# Shaping a minibinder against a Draconibacterium nitroreductase

The target is a nitroreductase family protein from Draconibacterium. Its site combines two helical stretches with nearby loops, mixing hydrophobic and charged side chains.

Target sequence: MNRRNSLKAGASILAGLTVAPVLSATGKSLASASDDSFWEVVKNRRSVRAYKSDPVSDADLKKIVDAARMAPTAGNQQPWKFLVITDKKKIEALKNAKLKETEAYLTDTKKLQGEELKKQLDENEKQLSKGYLSAPAYIVVLTDNNSTYPQYNHWDGPLAAANLMLAARALGYGTVHITDSFSEDLTRKVFNIPENYTRVCFTPVGVPVEWPEKEKRAFDEFVVNNSF

Starting binder, 85 residues in three helices: SDMDDMNLFEIISLHQKLLRDAKENEEILAEHPSPELAAILAENKAVFDQLAPSSDKKEMIRLMKQLLRLTHQFDQQYIKELAAQ

The two are predicted to dock like this:
Amino acid sequence: MNRRNSLKAGASILAGLTVAPVLSATGKSLASASDDSFWEVVKNRRSVRAYKSDPVSDADLKKIVDAARMAPTAGNQQPWKFLVITDKKKIEALKNAKLKETEAYLTDTKKLQGEELKKQLDENEKQLSKGYLSAPAYIVVLTDNNSTYPQYNHWDGPLAAANLMLAARALGYGTVHITDSFSEDLTRKVFNIPENYTRVCFTPVGVPVEWPEKEKRAFDEFVVNNSF
Amino acid sequence: SDMDDMNLFEIISLHQKLLRDAKENEEILAEHPSPELAAILAENKAVFDQLAPSSDKKEMIRLMKQLLRLTHQFDQQYIKELAAQ
Repeated sequence: MNRRNSLKAGASILAGLTVAPVLSATGKSLASASDDSFWEVVKNRRSVRAYKSDPVSDADLKKIVDAARMAPTAGNQQPWKFLVITDKKKIEALKNAKLKETEAYLTDTKKLQGEELKKQLDENEKQLSKGYLSAPAYIVVLTDNNSTYPQYNHWDGPLAAANLMLAARALGYGTVHITDSFSEDLTRKVFNIPENYTRVCFTPVGVPVEWPEKEKRAFDEFVVNNSF
Repeated sequence: SDMDDMNLFEIISLHQKLLRDAKENEEILAEHPSPELAAILAENKAVFDQLAPSSDKKEMIRLMKQLLRLTHQFDQQYIKELAAQ
């Protein structure tokens, strides 16, 4: 599934749901659910691109996916599948496949060779290993093109992804909606995702190295009352 | 801009994405001939032609911003034409 099919459905899905965090990941298990309000979770969720190696428990991953699957859907169709990846061998395979694409780009498009090629490949591997692929866990959110109302998958899927990211934040984990860095075709091939699924979201899940600061524009820029 | 803060991995990944989109848009045009889509794709190609292997980060980002706008214009025009069928 690719951009062409998304365009034929008349929708584009954008990344970038971001809220400023207040809570710090201090190594305690998450503040209990009773210590965090929903509003603090929403305000404090951030796109995190570097993660500590601290484990994410199977119980926490289950809570995150359970929250994701509770999102609203057209006709209660629940058109999704959640691929949970904790196997480091699968993530290493994704890294190697991405680096192959990067090498082809550097040789064929940038015309690099020799020491400059090696230098840029090494830097790309470093940035990837310390960044997007530094987390202990990953989730792929998928929608089934064979759902009851497939024309509404593009609304349903992103709602599950939003719930997923908020639940992760409530547990003290960072996430990021990865879009351009790993093509849908790349993750499909590496993870053997069947052709009937469309990727909605690919995200790490882990304890952040740090919570990013992001400026939010003023409320009144986004709100119109009763009419334009 | 957030694009101005991209690291090398992100810049390369975005350029790869733009190349894939251009190829897909050529396939779309072949299946759905349209003078309006052809004009947008021709402009897109002209911007790609300005990207030299020696282009530095600043020039790559400048040209990739133009390519993102043109890809969006292509998408919007294609959606409009499909809706008119």

Every structure and outcome here is a prediction, and none comes from measurement. Each step alters the template, meaning the best design so far. Residues belong to the binder unless marked as the target's.

## Methionine in place of Phe9, tryptophan in place of Asp21

In the first helix, Phe9 nestles against target Lys98, Leu128 and Tyr132, while Asp21 pairs with target Arg3. What does replacing both do?

Predicted affinity is lower, so the template stays. Met9 misses target Tyr132 and Trp21 loses the salt bridge; either loss could matter.

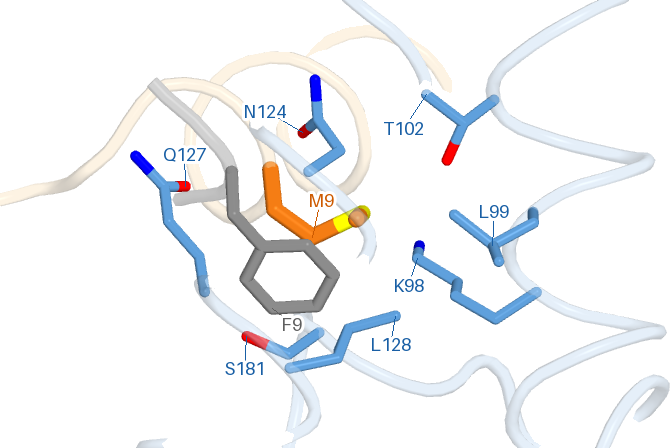
Methionine (orange) in place of Phe9 (gray), with target residues including Lys98 and Leu128 (blue). The close-ups each come from a single predicted structure, whose polar contacts are dashed; the discussion ignores those that don't recur across predictions.

## Methionine in place of Gln16, glutamine in place of Asn44

Gln16 hydrogen-bonds to target Lys98 and Glu101, whereas Asn44, in the second helix, has no lasting contact. Are those bonds worth trading?

Predicted affinity is higher, and this becomes the template. Met16 lies against target Glu101, Thr102 and Tyr105. Nonpolar packing may suit that surface, though Gln44 could contribute.

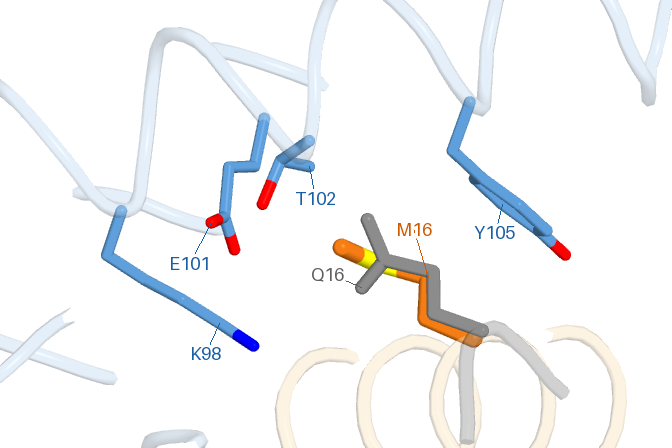
Methionine in place of Gln16, beside target Glu101, Thr102 and Tyr105.

## Isoleucine in place of Phe9, lysine in place of Glu10, methionine in place of Leu51, valine in place of Leu82

Phe9's neighbor Glu10 pairs with target Arg49, Leu51's backbone bonds to target Lys110, and Leu82 grazes target Lys8. How does a set containing a charge reversal fare?

Predicted affinity is about the same, and the template stands. Ile9 still meets target Leu128 and Tyr132. Lys10 faces a like charge, perhaps offset by new packing from Leu8.

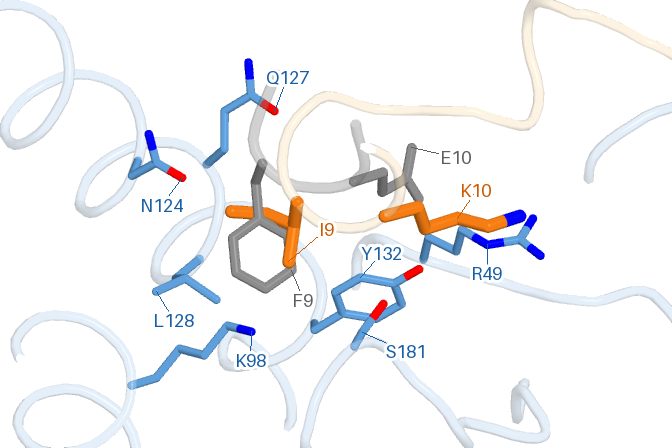
Isoleucine and lysine in place of Phe9 and Glu10, near target Arg49 and Tyr132.

## Asparagine in place of Ser1, phenylalanine in place of Glu10, glutamate in place of Lys17, leucine in place of Glu24

Ser1 brushes target Arg49, Lys17 touches target Asp180, and both glutamates form salt bridges. How much do these charges matter?

With predicted affinity little changed, the template remains. Both bridges disappear and Glu17 sits near acidic target Asp180, but Phe10 may compensate by covering target Arg49 and Tyr132.

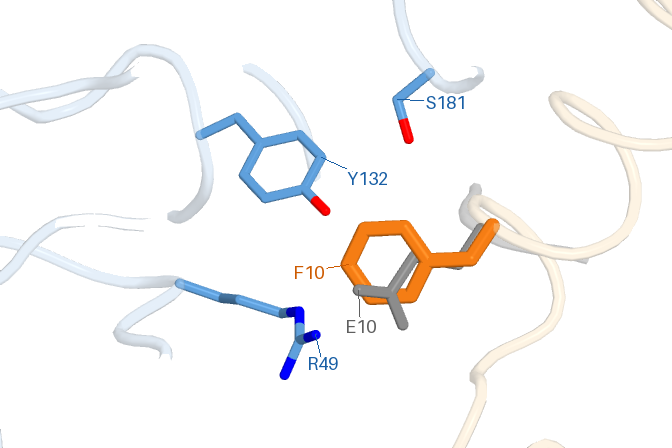
Phenylalanine in place of Glu10, beside target Arg49 and Tyr132.

## Leucine in place of Asn7, asparagine in place of Ser13

Loop residue Asn7 rests on target Gln127, and Ser13 hydrogen-bonds to target Lys98. What follows when both change?

Predicted affinity is far lower, and both are discarded. Asn13 keeps serine's contacts, but Leu7 disengages and Leu8 and Glu10 lose contacts, suggesting that the helix's beginning sits less well.

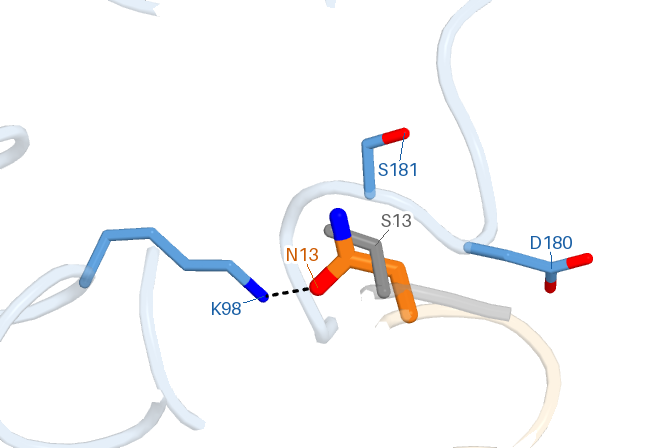
Asparagine in place of Ser13, near target Lys98 and Ser181.

## Glutamine in place of His15, glutamate in place of Met60

His15 hydrogen-bonds to target Tyr105, while Met60, in the third helix, skims target Tyr105 and Lys110. What will an amide and an acid do here?

They give far higher predicted affinity and a new template. Gln15 preserves the hydrogen bond, Glu60 forms a salt bridge with target Lys110, and Leu8, Ile12 and Leu19 gain packing. Charge pairing is a plausible cause, although neither substitution is tested alone.

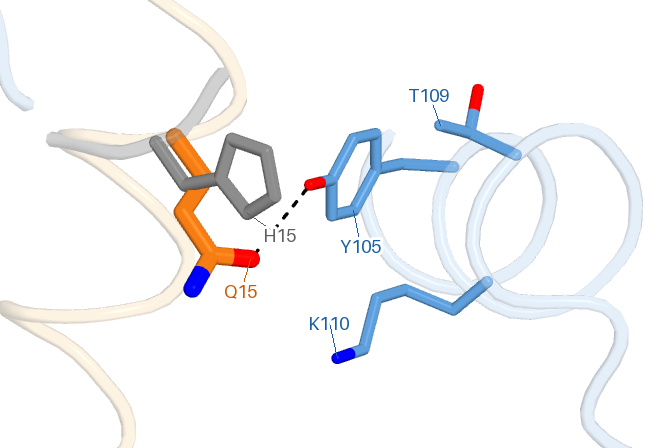
Glutamine in place of His15, beside target Tyr105 and Lys110.

## Aspartate in place of Glu24, serine in place of Glu31, methionine in place of Ile79, phenylalanine in place of Leu82

None of these positions now touches the target steadily. Will changing them register?

Predicted affinity holds roughly level, and the template is kept. The replacements find no partners either, which probably explains it.

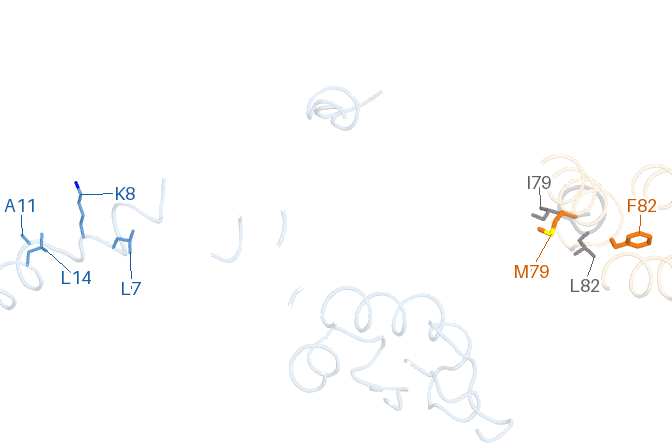
Methionine and phenylalanine in place of Ile79 and Leu82, with target Leu7 and Lys8.

## Arginine in place of Phe9, isoleucine in place of Leu19, serine in place of Glu27, valine in place of Glu31

Phe9 sits against target Leu128 and Leu19 against target Tyr105, while both glutamates are free. How does the site respond?

Predicted affinity is much lower, so nothing carries forward. No reliable bound arrangement emerges, leaving the contacts unknown. Burying arginine's charge is one possible cost.

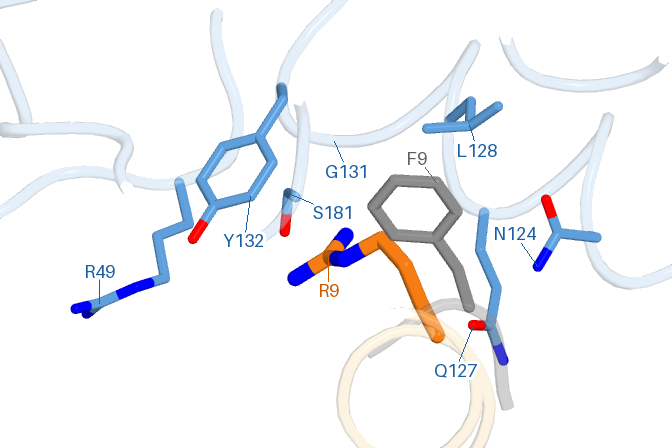
Arginine in place of Phe9, with target Arg49, Leu128 and Tyr132.

## Leucine in place of Phe9, tryptophan in place of Gln15 and Asp75, leucine in place of Ile79

Phe9 occupies its pocket, Gln15 bonds to target Tyr105, and Asp75 and Ile79 lack partners. Does added bulk help or hurt?

This set is dropped, its predicted affinity far lower. Trp75 and Leu79 reach target Leu7, but Leu9 touches less of the pocket and Trp15 loses the hydrogen bond. The losses apparently outweigh the gains.

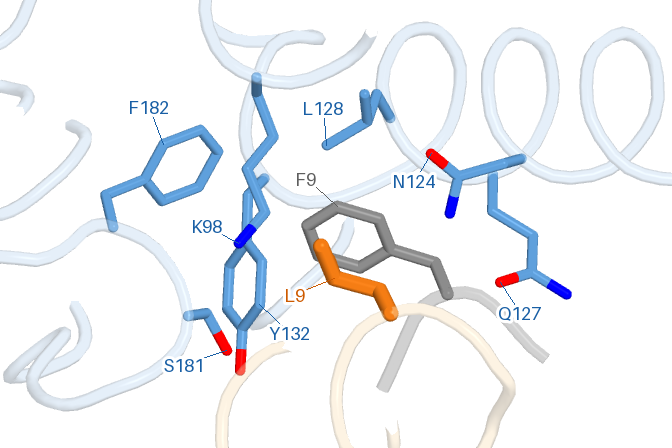
Leucine in place of Phe9, near target Leu128 and Tyr132.

## Asparagine in place of Gln15, serine in place of Arg20, glycine in place of Phe48 and Ala52

Gln15 bonds to target Tyr105 and Arg20 to the backbone of target Asp180; Phe48 and Ala52 graze target Thr109. What if all four shrink?

Predicted affinity comes out far lower, leaving the template in place. Both hydrogen bonds vanish, although Gly52's backbone bonds to target Lys110. The flexible glycines may also loosen the second helix.

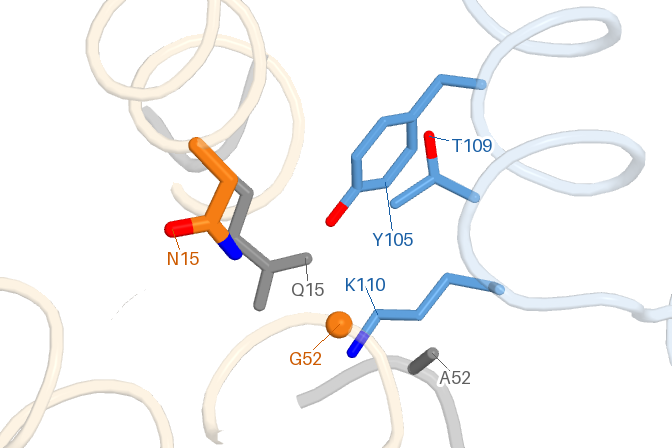
Asparagine and glycine in place of Gln15 and Ala52, near target Tyr105 and Lys110.

## Leucine in place of Phe9, phenylalanine in place of Leu51

Phe9 spans its pocket, and Leu51's backbone bonds to target Lys110. How does leucine fare in different company?

Predicted affinity is essentially unchanged, and the template stays. Phe51 loses contact, while Leu9 meets target Asn124, Gln127, Leu128 and Tyr132. Leucine thus seems tolerable, pointing to its companions as the cause of the earlier drop.

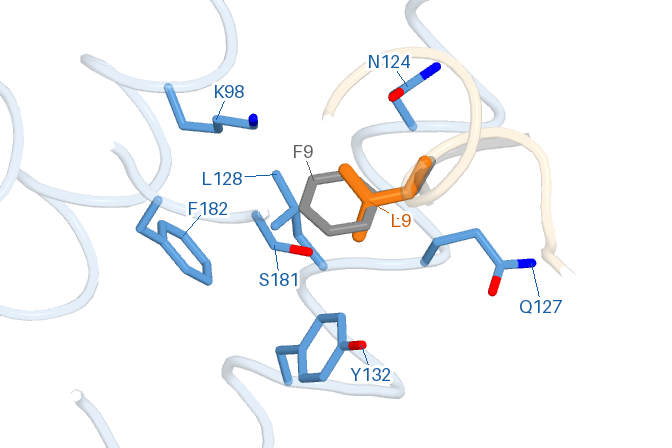
Leucine in place of Phe9, among target Asn124, Gln127, Leu128 and Tyr132.

## Isoleucine in place of Met16, tyrosine in place of Arg20 and Glu27, tryptophan in place of Asp21

Met16 covers target Glu101, Thr102 and Tyr105, Arg20 holds target Asp180, and Asp21 and Glu27 are unengaged. What do branching and rings bring?

They bring lower predicted affinity and are set aside. Ile16 misses target Thr102, and Tyr20 bonds to target Glu101 instead of the loop. Either shift might be responsible.

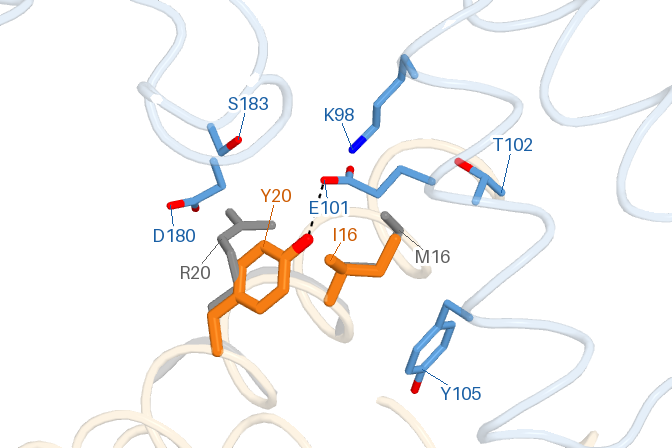
Isoleucine and tyrosine in place of Met16 and Arg20, near target Glu101 and Asp180.

## Serine in place of Asp21, tyrosine in place of Leu51

Of these, only Leu51 engages the target, through its backbone. Should the side chains matter?

Predicted affinity is lower, so neither is kept. Tyr51 merely brushes target Tyr105 and Lys110. The contacts leave this unexplained, since the Met51 and Phe51 designs also lose the backbone bond without evident cost.

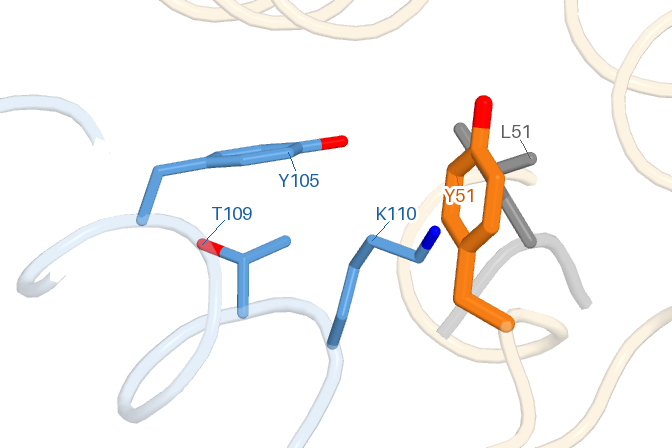
Tyrosine in place of Leu51, near target Tyr105, Thr109 and Lys110.

## Asparagine in place of Asp2, isoleucine in place of Ala22, glutamine in place of Glu43, alanine in place of Pro53

All four lack steady target contacts. What should we expect?

Predicted affinity is higher, making this the template. The new residues also stay off the target, but Phe48 settles against target Tyr105 and Thr109. The effect seems indirect, perhaps an adjustment of the second helix.

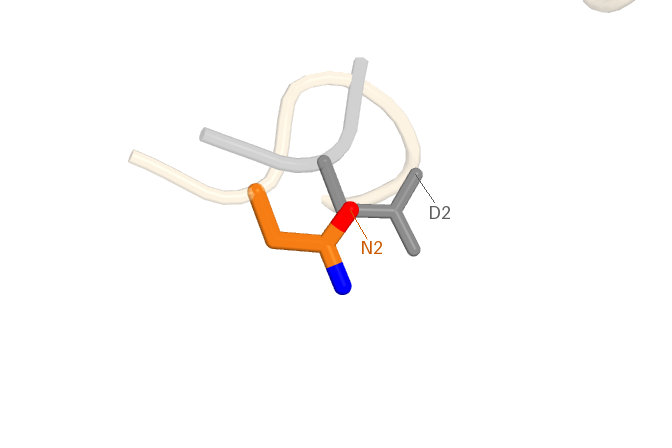
Asparagine in place of Asp2, with no target residue close enough to draw.

## Glutamate in place of Phe9, methionine in place of Glu10, isoleucine in place of Phe48, tyrosine in place of Glu60

Both phenylalanines lean on target tyrosines, while Glu10 and Glu60 pair with target Arg49 and Lys110. What happens when rings and charges are redistributed?

Predicted affinity is lower, and the template stands. Both salt bridges go, though Tyr60 hydrogen-bonds to target Lys110, and Ile48 loses contact. Glu9 bonds to target Ser181 but puts charge beside target Leu128, probably an added cost.

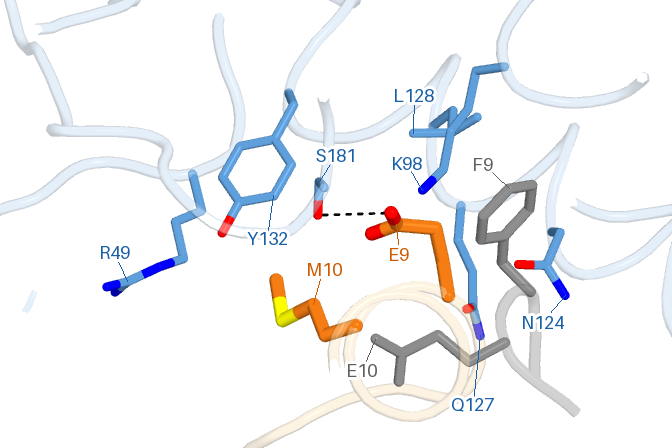
Glutamate and methionine in place of Phe9 and Glu10, near target Arg49 and Leu128.

## The resulting design

The best design carries Asn2, Gln15, Met16, Ile22, Gln43, Gln44, Ala53 and Glu60. Its predicted affinity is far higher than the start's, and its interface is modelled with confidence.

Final sequence: SNMDDMNLFEIISLQMKLLRDIKENEEILAEHPSPELAAILAQQKAVFDQLAASSDKKEEIRLMKQLLRLTHQFDQQYIKELAAQ

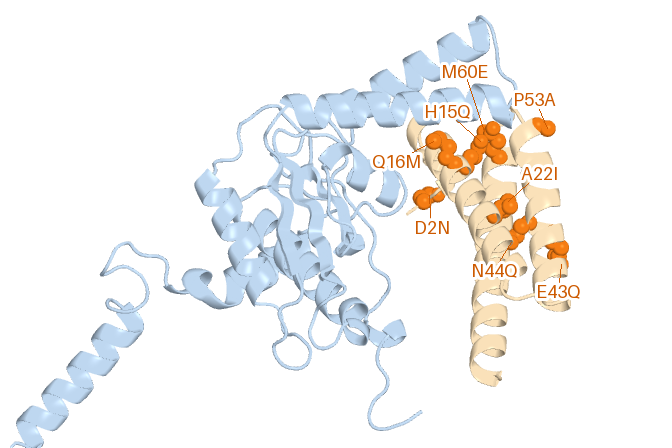
The final complex, with the target pale blue, the binder pale orange and substituted side chains as orange spheres.

## What this target wants

The predictions favor an interface carried by the first helix. Position 9 suits a hydrophobic side chain against target Leu128 and Tyr132: phenylalanine, with leucine or isoleucine apparently tolerated. Around target Tyr105, they favor a hydrogen-bonding glutamine at 15, methionine at 16, and nonpolar support from Ile12, Leu19 and Phe48. At the edges, they favor glutamate at 60 for target Lys110 and arginine at 20 for the backbone of target Asp180, while position 10 seems permissive.

The predictions argue against charge at 9, losing the hydrogen bond at 15, glycines in the second helix, and replacing Asn7 and Ser13 together. Each warning is an inference, because the substitutions always come in groups.